Target, a plant-type leucine-rich repeat protein from Malvaceae: MMAVLLLHFIVSFSSKTTDISTDRSTLLALKAHVVSDPRNFLTTNWPVDISICNWVGVTCESRNQRVIALNLFNLSLSGTIPPDMGNLSFLTWLNIGYNNFHDLLPVQLTNLYRLKFISMSDNNFHGEISSWVGYFPELQ

Starting design, a 67-residue minibinder: MEIKSNKGERIIVKIKKDDDTYTLYIKYVRLSDGRLFIDLGNIKSTKEEVKELQKKLEEFLKKIEEE

A model of the two together, with the target as the first chain:
């Protein structure tokens, strides 16, 4: 009885509840993983003293102010994609194509079940991608 | 290679080999009522990583043929 209650309690706490503070932390982690921003896009348009919903390239839904779209298309950004990106649980639209992102695509991106659009084309990603095959049919 | 389900879902894989380096071009498309477009673009992979992808695609193909 006690072990069953503990397991149920653990499962309940393992269910990620995210909010706009989670979205903010995620986008700050992404900014921190950019090692080159030659157009000063993030430097200029992602200031820490305003809401992330007013950042250029970031779109939030109106009711709960959660990030639903991220557009960093063709900005010559260099860096890596942090696993924290899997915490943008309301994301429906992601374009980071035509940049110089490198290293691995983090498997945590397969946590994003609301995605309707992803483009990561024309970057320098490496690695194993087979886990993504099981993810595609789970998308809504 | 293109795998299509009877629901119109498609996974499109192209593989370019240069000596010991593989470049994978992977797209997943679900048309009709809810447009879904995933383009992972050009992923540099090893031969062993390509083999693991092929295994998963074969498993996926068997699943959609059973539908």
């Amino acid at each position: 009885m006690m072990a069953v209650l503990l397991l149920h309690f653990i499962v309940s706490f393992s269910s990620k509840t995210t909010d706009i503070s989670t979205d903010r932390s995620t986008l700050l982690a992404l900014k921190a993983h950019v090692v080159s921003d030659p157009r000063n896009f993030l430097t200029t348009n992602w200031p820490v003293d305003i809401s992330i919903c007013n950042w250029v390239g970031v779109t939030c839904e109106s009711r709960n102010q959660r990030v639903i779209a991220l557009n960093l298309f063709n900005l010559s950004l260099s860096g890596t994609i942090p696993p924290d990106m899997g915490n943008l649980s309301f994301l429906t639209w992601l374009n980071i194509g035509y940049n110089n992102f490198h290293d691995l695509l983090p498997v945590q991106l397969t946590n994003l079940y609301r995605l309707k659009f992803i483009s990561m084309s024309d970057n320098n990603f490496h690695g194993e991608i087979s886990s993504w095959v099981g993810y595609f049919p789970e998308l809504q | 290679m293109e795998i299509k389900s009877n629901k119109g879902e498609r996974i499109i894989v192209k593989i370019k080999k240069d000596d010991d380096t593989y470049t994978l071009y992977i797209k997943y498309v679900r048309l009709s009522d809810g447009r879904l477009f995933i383009d992972l673009g050009n992923i540099k992979s090893t031969k062993e990583e390509v083999k693991e992808l092929q295994k998963k695609l074969e498993e996926f193909l068997k699943k959609i043929e059973e539908e």

The site lay near the target's C-terminal end. Binder strand 4 paired with the target backbone at K116, I118, M120, F125 and G127, while strands 2 and 3 and helix 1 covered target I129, S130, V133, F136 and P137. Throughout, residues numbered above 100 are the target's and the rest are the binder's. All structures and binding outcomes were predicted in silico, and none was measured.

In predicted binding, the E9N/E52K mutant was impaired relative to the starting design. E9, on strand 2, had made no stable contact, whereas helical E52 had rested against target E128 and S130. Although lysine might have been expected to suit the acidic E128, the mutant could not be placed reliably on the target, and the loss went unexplained.

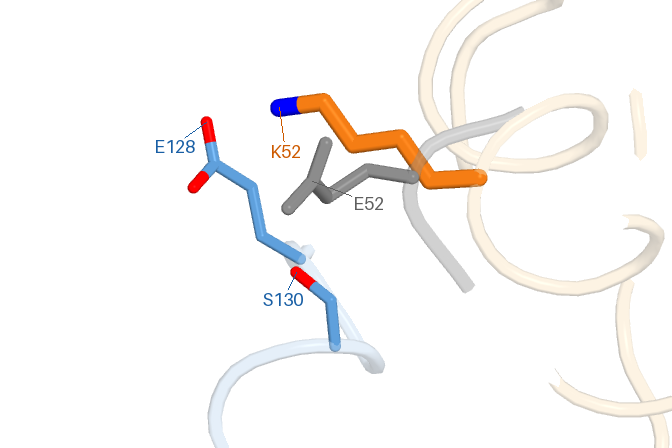
E52K beside target E128 and S130, with the old side chain in gray, the new one in orange and target residues in blue. Only one of the repeated predictions is pictured each time, with dashes for its possible hydrogen bonds; a bond that most other predictions lack is treated as absent in the text.

Introduced into the working design, D39I/K44T/K56E produced a large loss in predicted binding. D39 and K44 had supplied backbone hydrogen bonds along strand 4, and K56 had lain across target S130 and V133. The new charge at position 56 may have been unfavorable near E128, but the modelled complex was too uncertain to separate the edits.

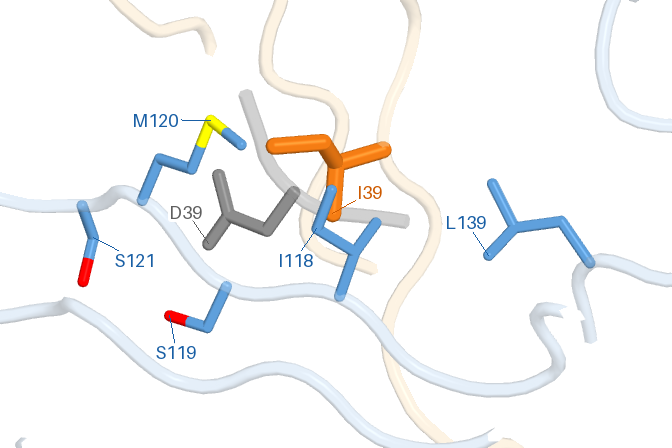
D39I with target I118, S119, M120, S121 and L139.

With S45M in place, the mutant was predicted to bind less well than the working design. S45, on strand 4, had hydrogen-bonded to the backbone of target G127. Methionine only grazed G127 through I129, and E52 lost touch with S130. A small polar side chain probably suited this loop better than a long nonpolar one.

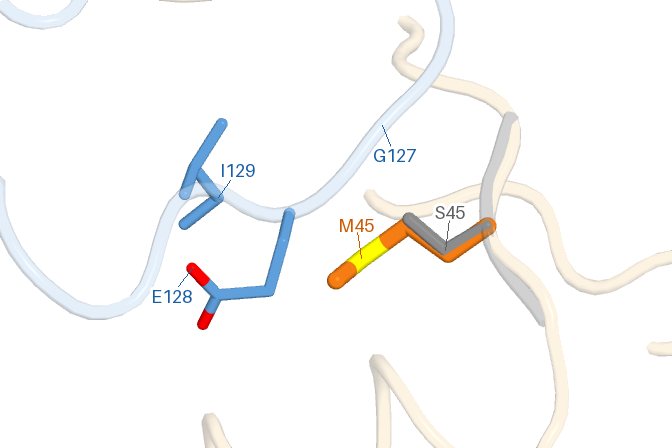
S45M beside target G127, E128 and I129.

For this binder, L40V hindered predicted binding. L40 had reached from strand 4 to target W132, and with valine no dependable binding arrangement emerged. The shorter side chain may have fallen short of the indole ring.

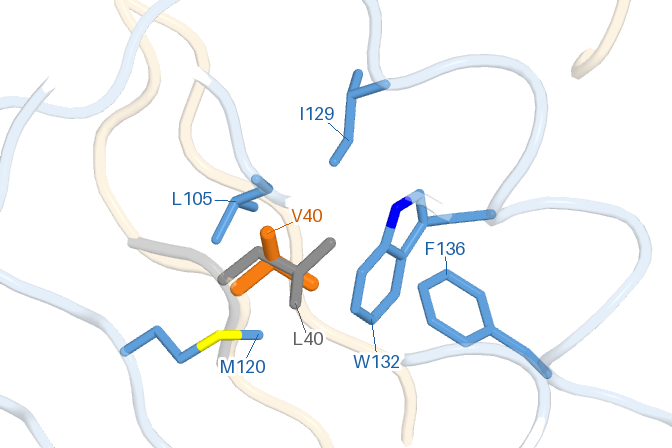
L40V among target L105, M120, I129, W132 and F136.

The L40R/E52V/F60P mutant was severely impaired in predicted binding, and its position on the target was uncertain. The edits put a charge where leucine had met W132, removed the glutamate beside E128 and S130, and replaced the ring that had covered V133 and P137. Both a charge in hydrophobic surroundings and a proline in helix 1 were plausible causes.

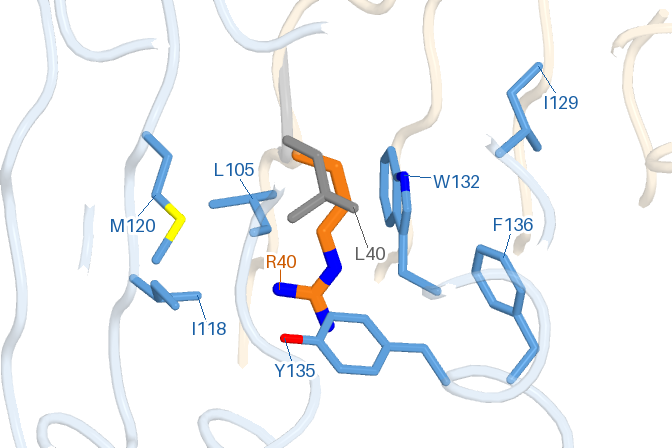
L40R with target L105, I118, M120, I129, W132, Y135 and F136.

Introducing K44Q produced essentially no change in predicted binding. Glutamine kept the backbone hydrogen bonds to target F125 and G127, still lay against H126, and added a hydrogen bond to it. The positive charge therefore appeared dispensable, but K44 was retained.

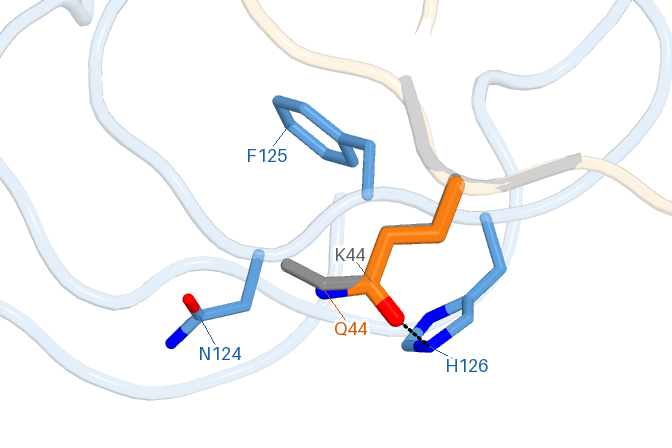
K44Q next to target N124, F125 and H126.

Once L24V/R35P was introduced, the mutant was predicted to outperform the working design. Position 24, on strand 3, still contacted target I129, and loop position 35 still only brushed K116. Hydrogen bonds from R30 to the F136 backbone and from N42 to the D122 and N123 backbone were lost, so the contacts did not explain the gain. Valine may have favored the strand, or proline stiffened the loop. Both edits were carried forward.

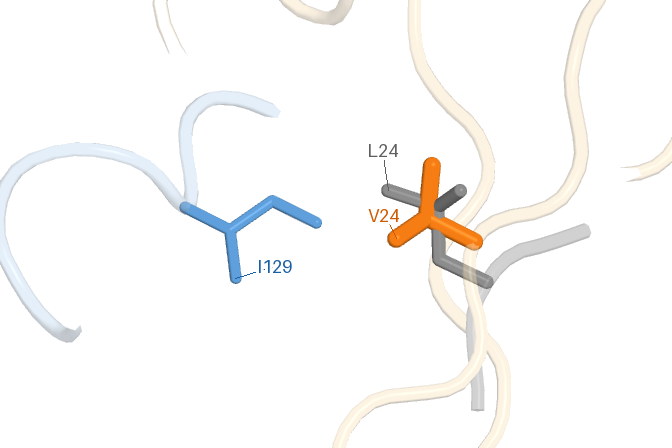
L24V beside target I129.

R30Y/F37L was about neutral for predicted binding and was not kept. On strand 3, tyrosine exchanged the arginine's hydrogen bond to the L139 backbone for contact with target Q140, while E9 also reached Q140 and I11 met F136. On strand 4, L37 preserved the backbone pairing with K116 and I118 and the contact with F117, suggesting that this position did not require a ring.

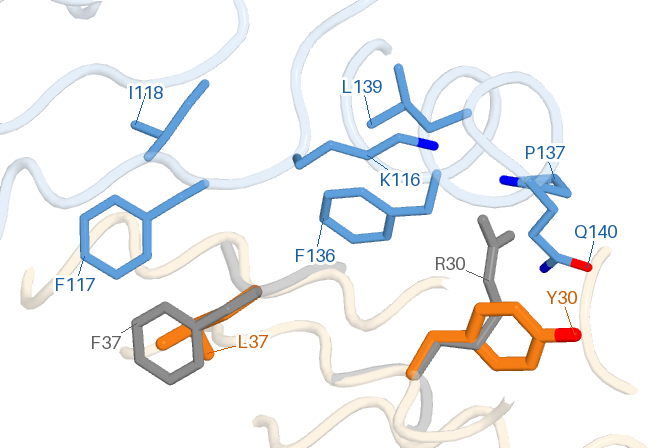
F37L and R30Y with target K116, F117, I118, F136, P137, L139 and Q140.

Predicted binding was impaired in the I38L/E52Y/F60I mutant. Position 38, on strand 4, shifted from target I118 and F136 to W132 and Y135. In the helix, Y52 added contact with V133, and position 60 moved from P137 to L139. Despite some new contacts elsewhere, R30 and L36 let go of L139, and I43 of I129. The rearranged hydrophobic face may have fitted less closely, though no edit was isolated.

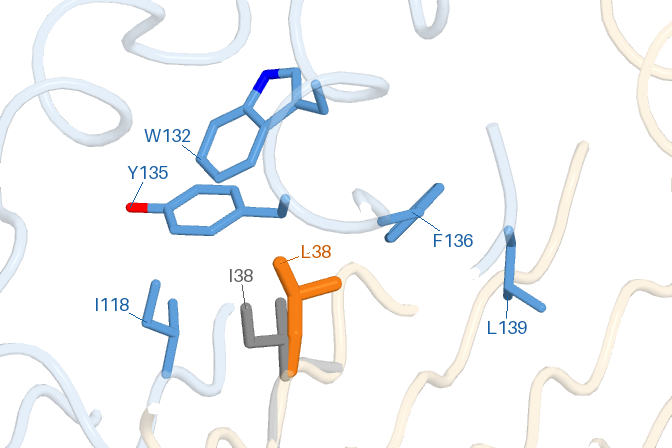
I38L among target I118, W132, Y135, F136 and L139.

In the working design, L57I/F60I produced a loss in predicted binding. I57 no longer held target V133, and I60 gave up P137 and only skimmed V133. I38 gained W132, but the S45 hydrogen bond to G127 and the E49 contact with E128 disappeared. Two β-branched residues, which suit helices poorly, may have unsettled helix 1.

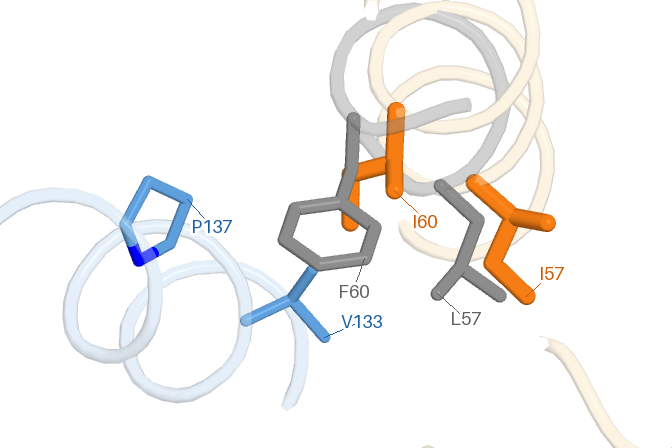
F60I and L57I near target V133 and P137.

With Y28E/L40F, the mutant was predicted to fall far behind the working design. Y28, on strand 3, had lain against target F136, whereas glutamate made only a glancing contact with W132. F40 kept W132 and added L105 and M120, but I26 lost F136, and R30 and L36 lost L139. A carboxylate was probably a poor partner for this aromatic patch, although the bulkier F40 could also have displaced the sheet.

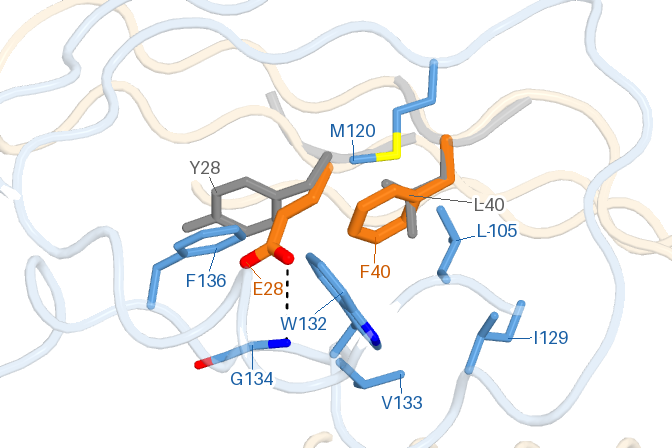
L40F and Y28E with target L105, M120, I129, W132, V133, G134 and F136.

Y28V/I43W/L53Y strongly hindered predicted binding and left no trustworthy model of the complex. The edits removed the ring beside target F136 and enlarged both helical L53, beside S130, and I43, which had nestled from strand 4 among L105, F125, H126 and I129. Lost aromatic contact or crowding could each have contributed.

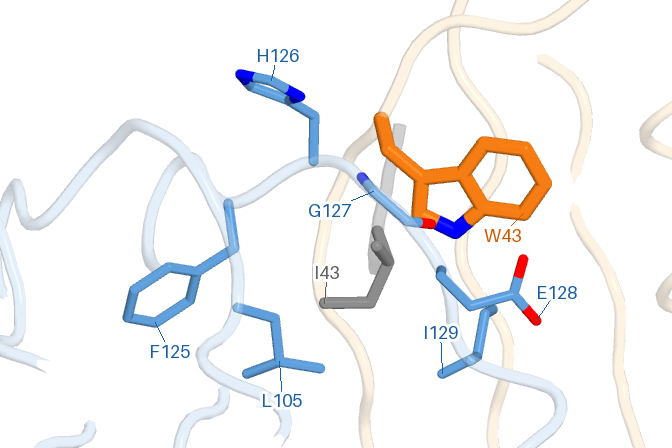
I43W, laid onto the earlier design's pose, with target L105 and F125 through I129.

The V24G/I26V/L40I mutant was also greatly impaired in predicted binding, with no reliable placement. V24 and I26 had covered target I129 from strand 3, I26 had also met F136, and L40 had met W132. Trimming two side chains and reshaping the third probably left gaps, and glycine may have weakened the strand.

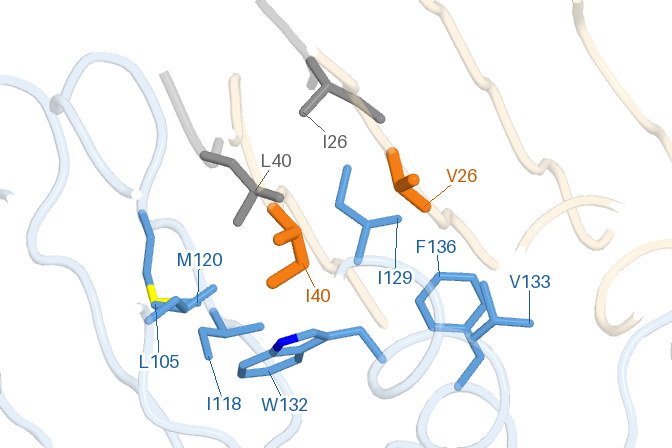
L40I and I26V among target L105, I118, M120, I129, W132, V133 and F136.

Adding I43W/E52K/F60M produced a large drop in predicted binding. W43 kept the isoleucine's partners and added target G127, K52 formed a salt bridge with E128, and M60 moved from P137 to V133. Other hydrophobic contacts appeared, but K44 lost H126, and both K44 and S45 lost their hydrogen bonds to G127. The bulky tryptophan may have pried this end of strand 4 away, a cost that the salt bridge evidently did not offset.

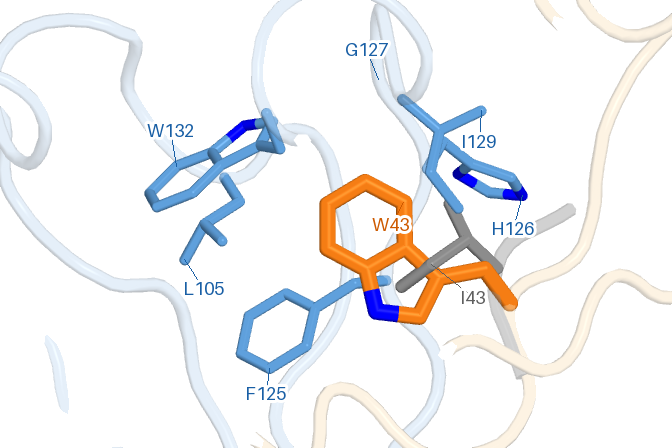
I43W with target L105, F125, H126, G127, I129 and W132.

Against L36M/E49W/L57F, the working design was predicted to be much the better binder. L36, on strand 4, had contacted target K116 and L139, while helical E49 had contacted G127 and E128, and L57 had met V133. Replacing E49 removed a like charge close to E128, but the two large rings may have crowded the helix face. The mutant's placement was too doubtful to confirm this.

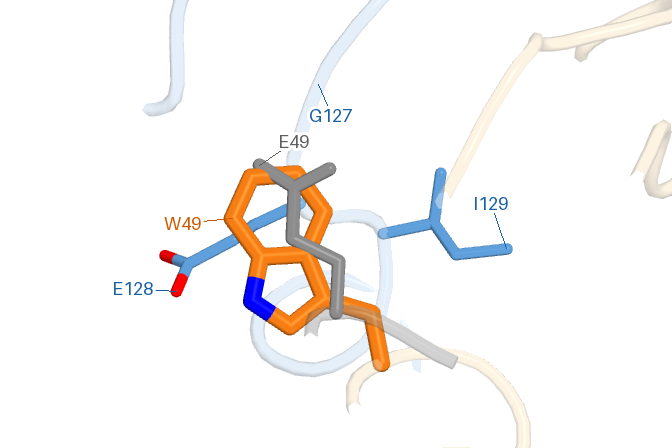
E49W beside target G127, E128 and I129.

E9L/K44G/K56S hindered predicted binding. L9 made fuller contact with target P137, S56 still met S130 and V133, and Y28 gained hydrogen bonds to the W132 and V133 backbone. G44 kept its backbone pairing but lost the N124 hydrogen bond and H126 contact, while I26 lost F136 and R30 lost L139. Given the neutral K44Q result, a long side chain at position 44 may have mattered more than charge, although glycine was not tested alone.

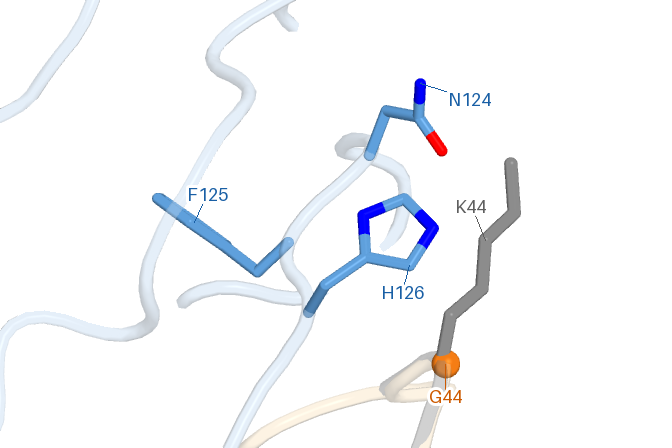
K44G next to target N124, F125 and H126.

The I26L mutant was improved in predicted binding. Leucine retained the strand 3 contacts with target I129 and F136, and I38 on the adjacent strand gained W132 and Y135. Moving the branch point outward probably let the sheet settle more closely onto the aromatic patch. The edit was carried forward.

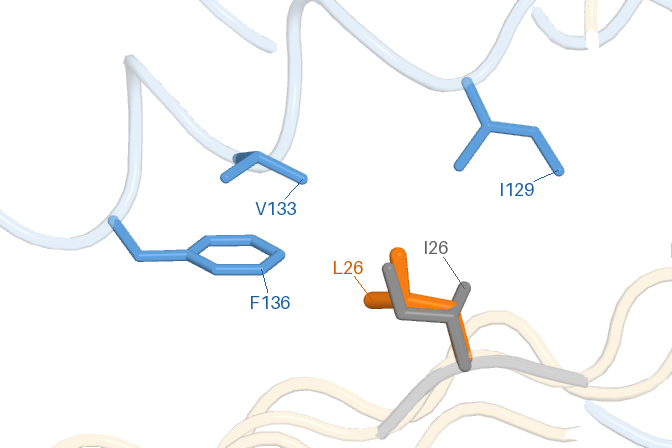
I26L with target I129, V133 and F136.

Introduced into the working design, I12V/F37Y/L53F produced a gain in predicted binding. Position 12, on strand 2, stayed clear of the target, and Y37 reproduced the contacts of F37. F53 extended the helix's reach from target S130 to I129 and V133, although L57 lost V133. This broader nonpolar coverage was the most visible explanation, but it was not isolated. All three edits were kept.

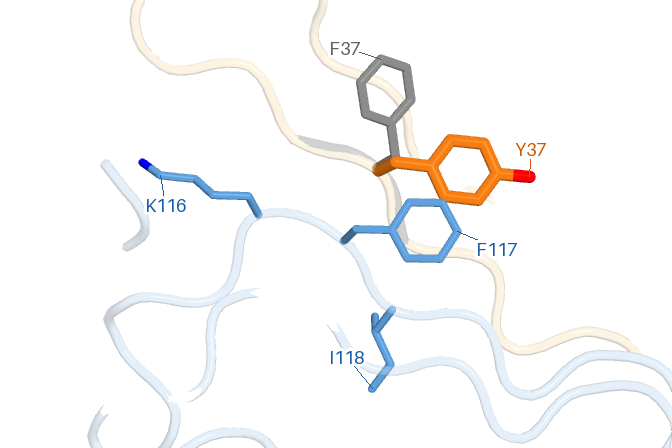
F37Y beside target K116, F117 and I118.

The best design combined I12V/L24V/I26L/R35P/F37Y/L53F. It had a confidently modelled interface and was predicted to bind far better than the starting design.

Final design: MEIKSNKGERIVVKIKKDDDTYTVYLKYVRLSDGPLYIDLGNIKSTKEEVKEFQKKLEEFLKKIEEE

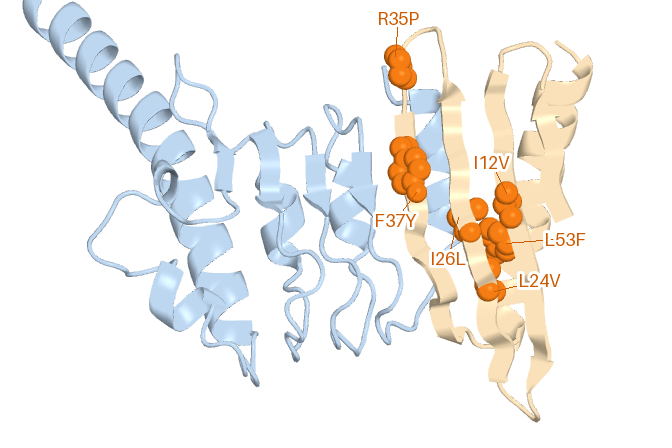
The final complex, with the target in pale blue, the binder in pale orange and side chains that differ from the start as orange spheres.

Overall, the predictions favored a binder whose strand 4 paired with the target backbone through positions 37, 39 and 44, with a small polar S45 bonded to G127. Position 37 accepted leucine, phenylalanine or tyrosine, and position 44 a long polar residue. Medium-sized aliphatic side chains suited the hydrophobic surface: V24 against I129, L26 against F136, L36 against L139, I38 and L40 against W132 and its neighbors, and I43 beside F125. The favored design also placed Y28 on F136, F53 across I129 and V133, and F60 across V133, F136 and P137.

The predictions argued against shortening L40 or placing methionine at position 45. On weaker evidence from combined edits, they also disfavored charges on the aromatic patch, tryptophan at positions 43 and 49, proline or β-branched replacements in helix 1, and loss of the rings at positions 28 and 60. Added contacts, even a salt bridge to E128, were not enough to improve predicted binding when the hydrogen bonds to G127 were lost.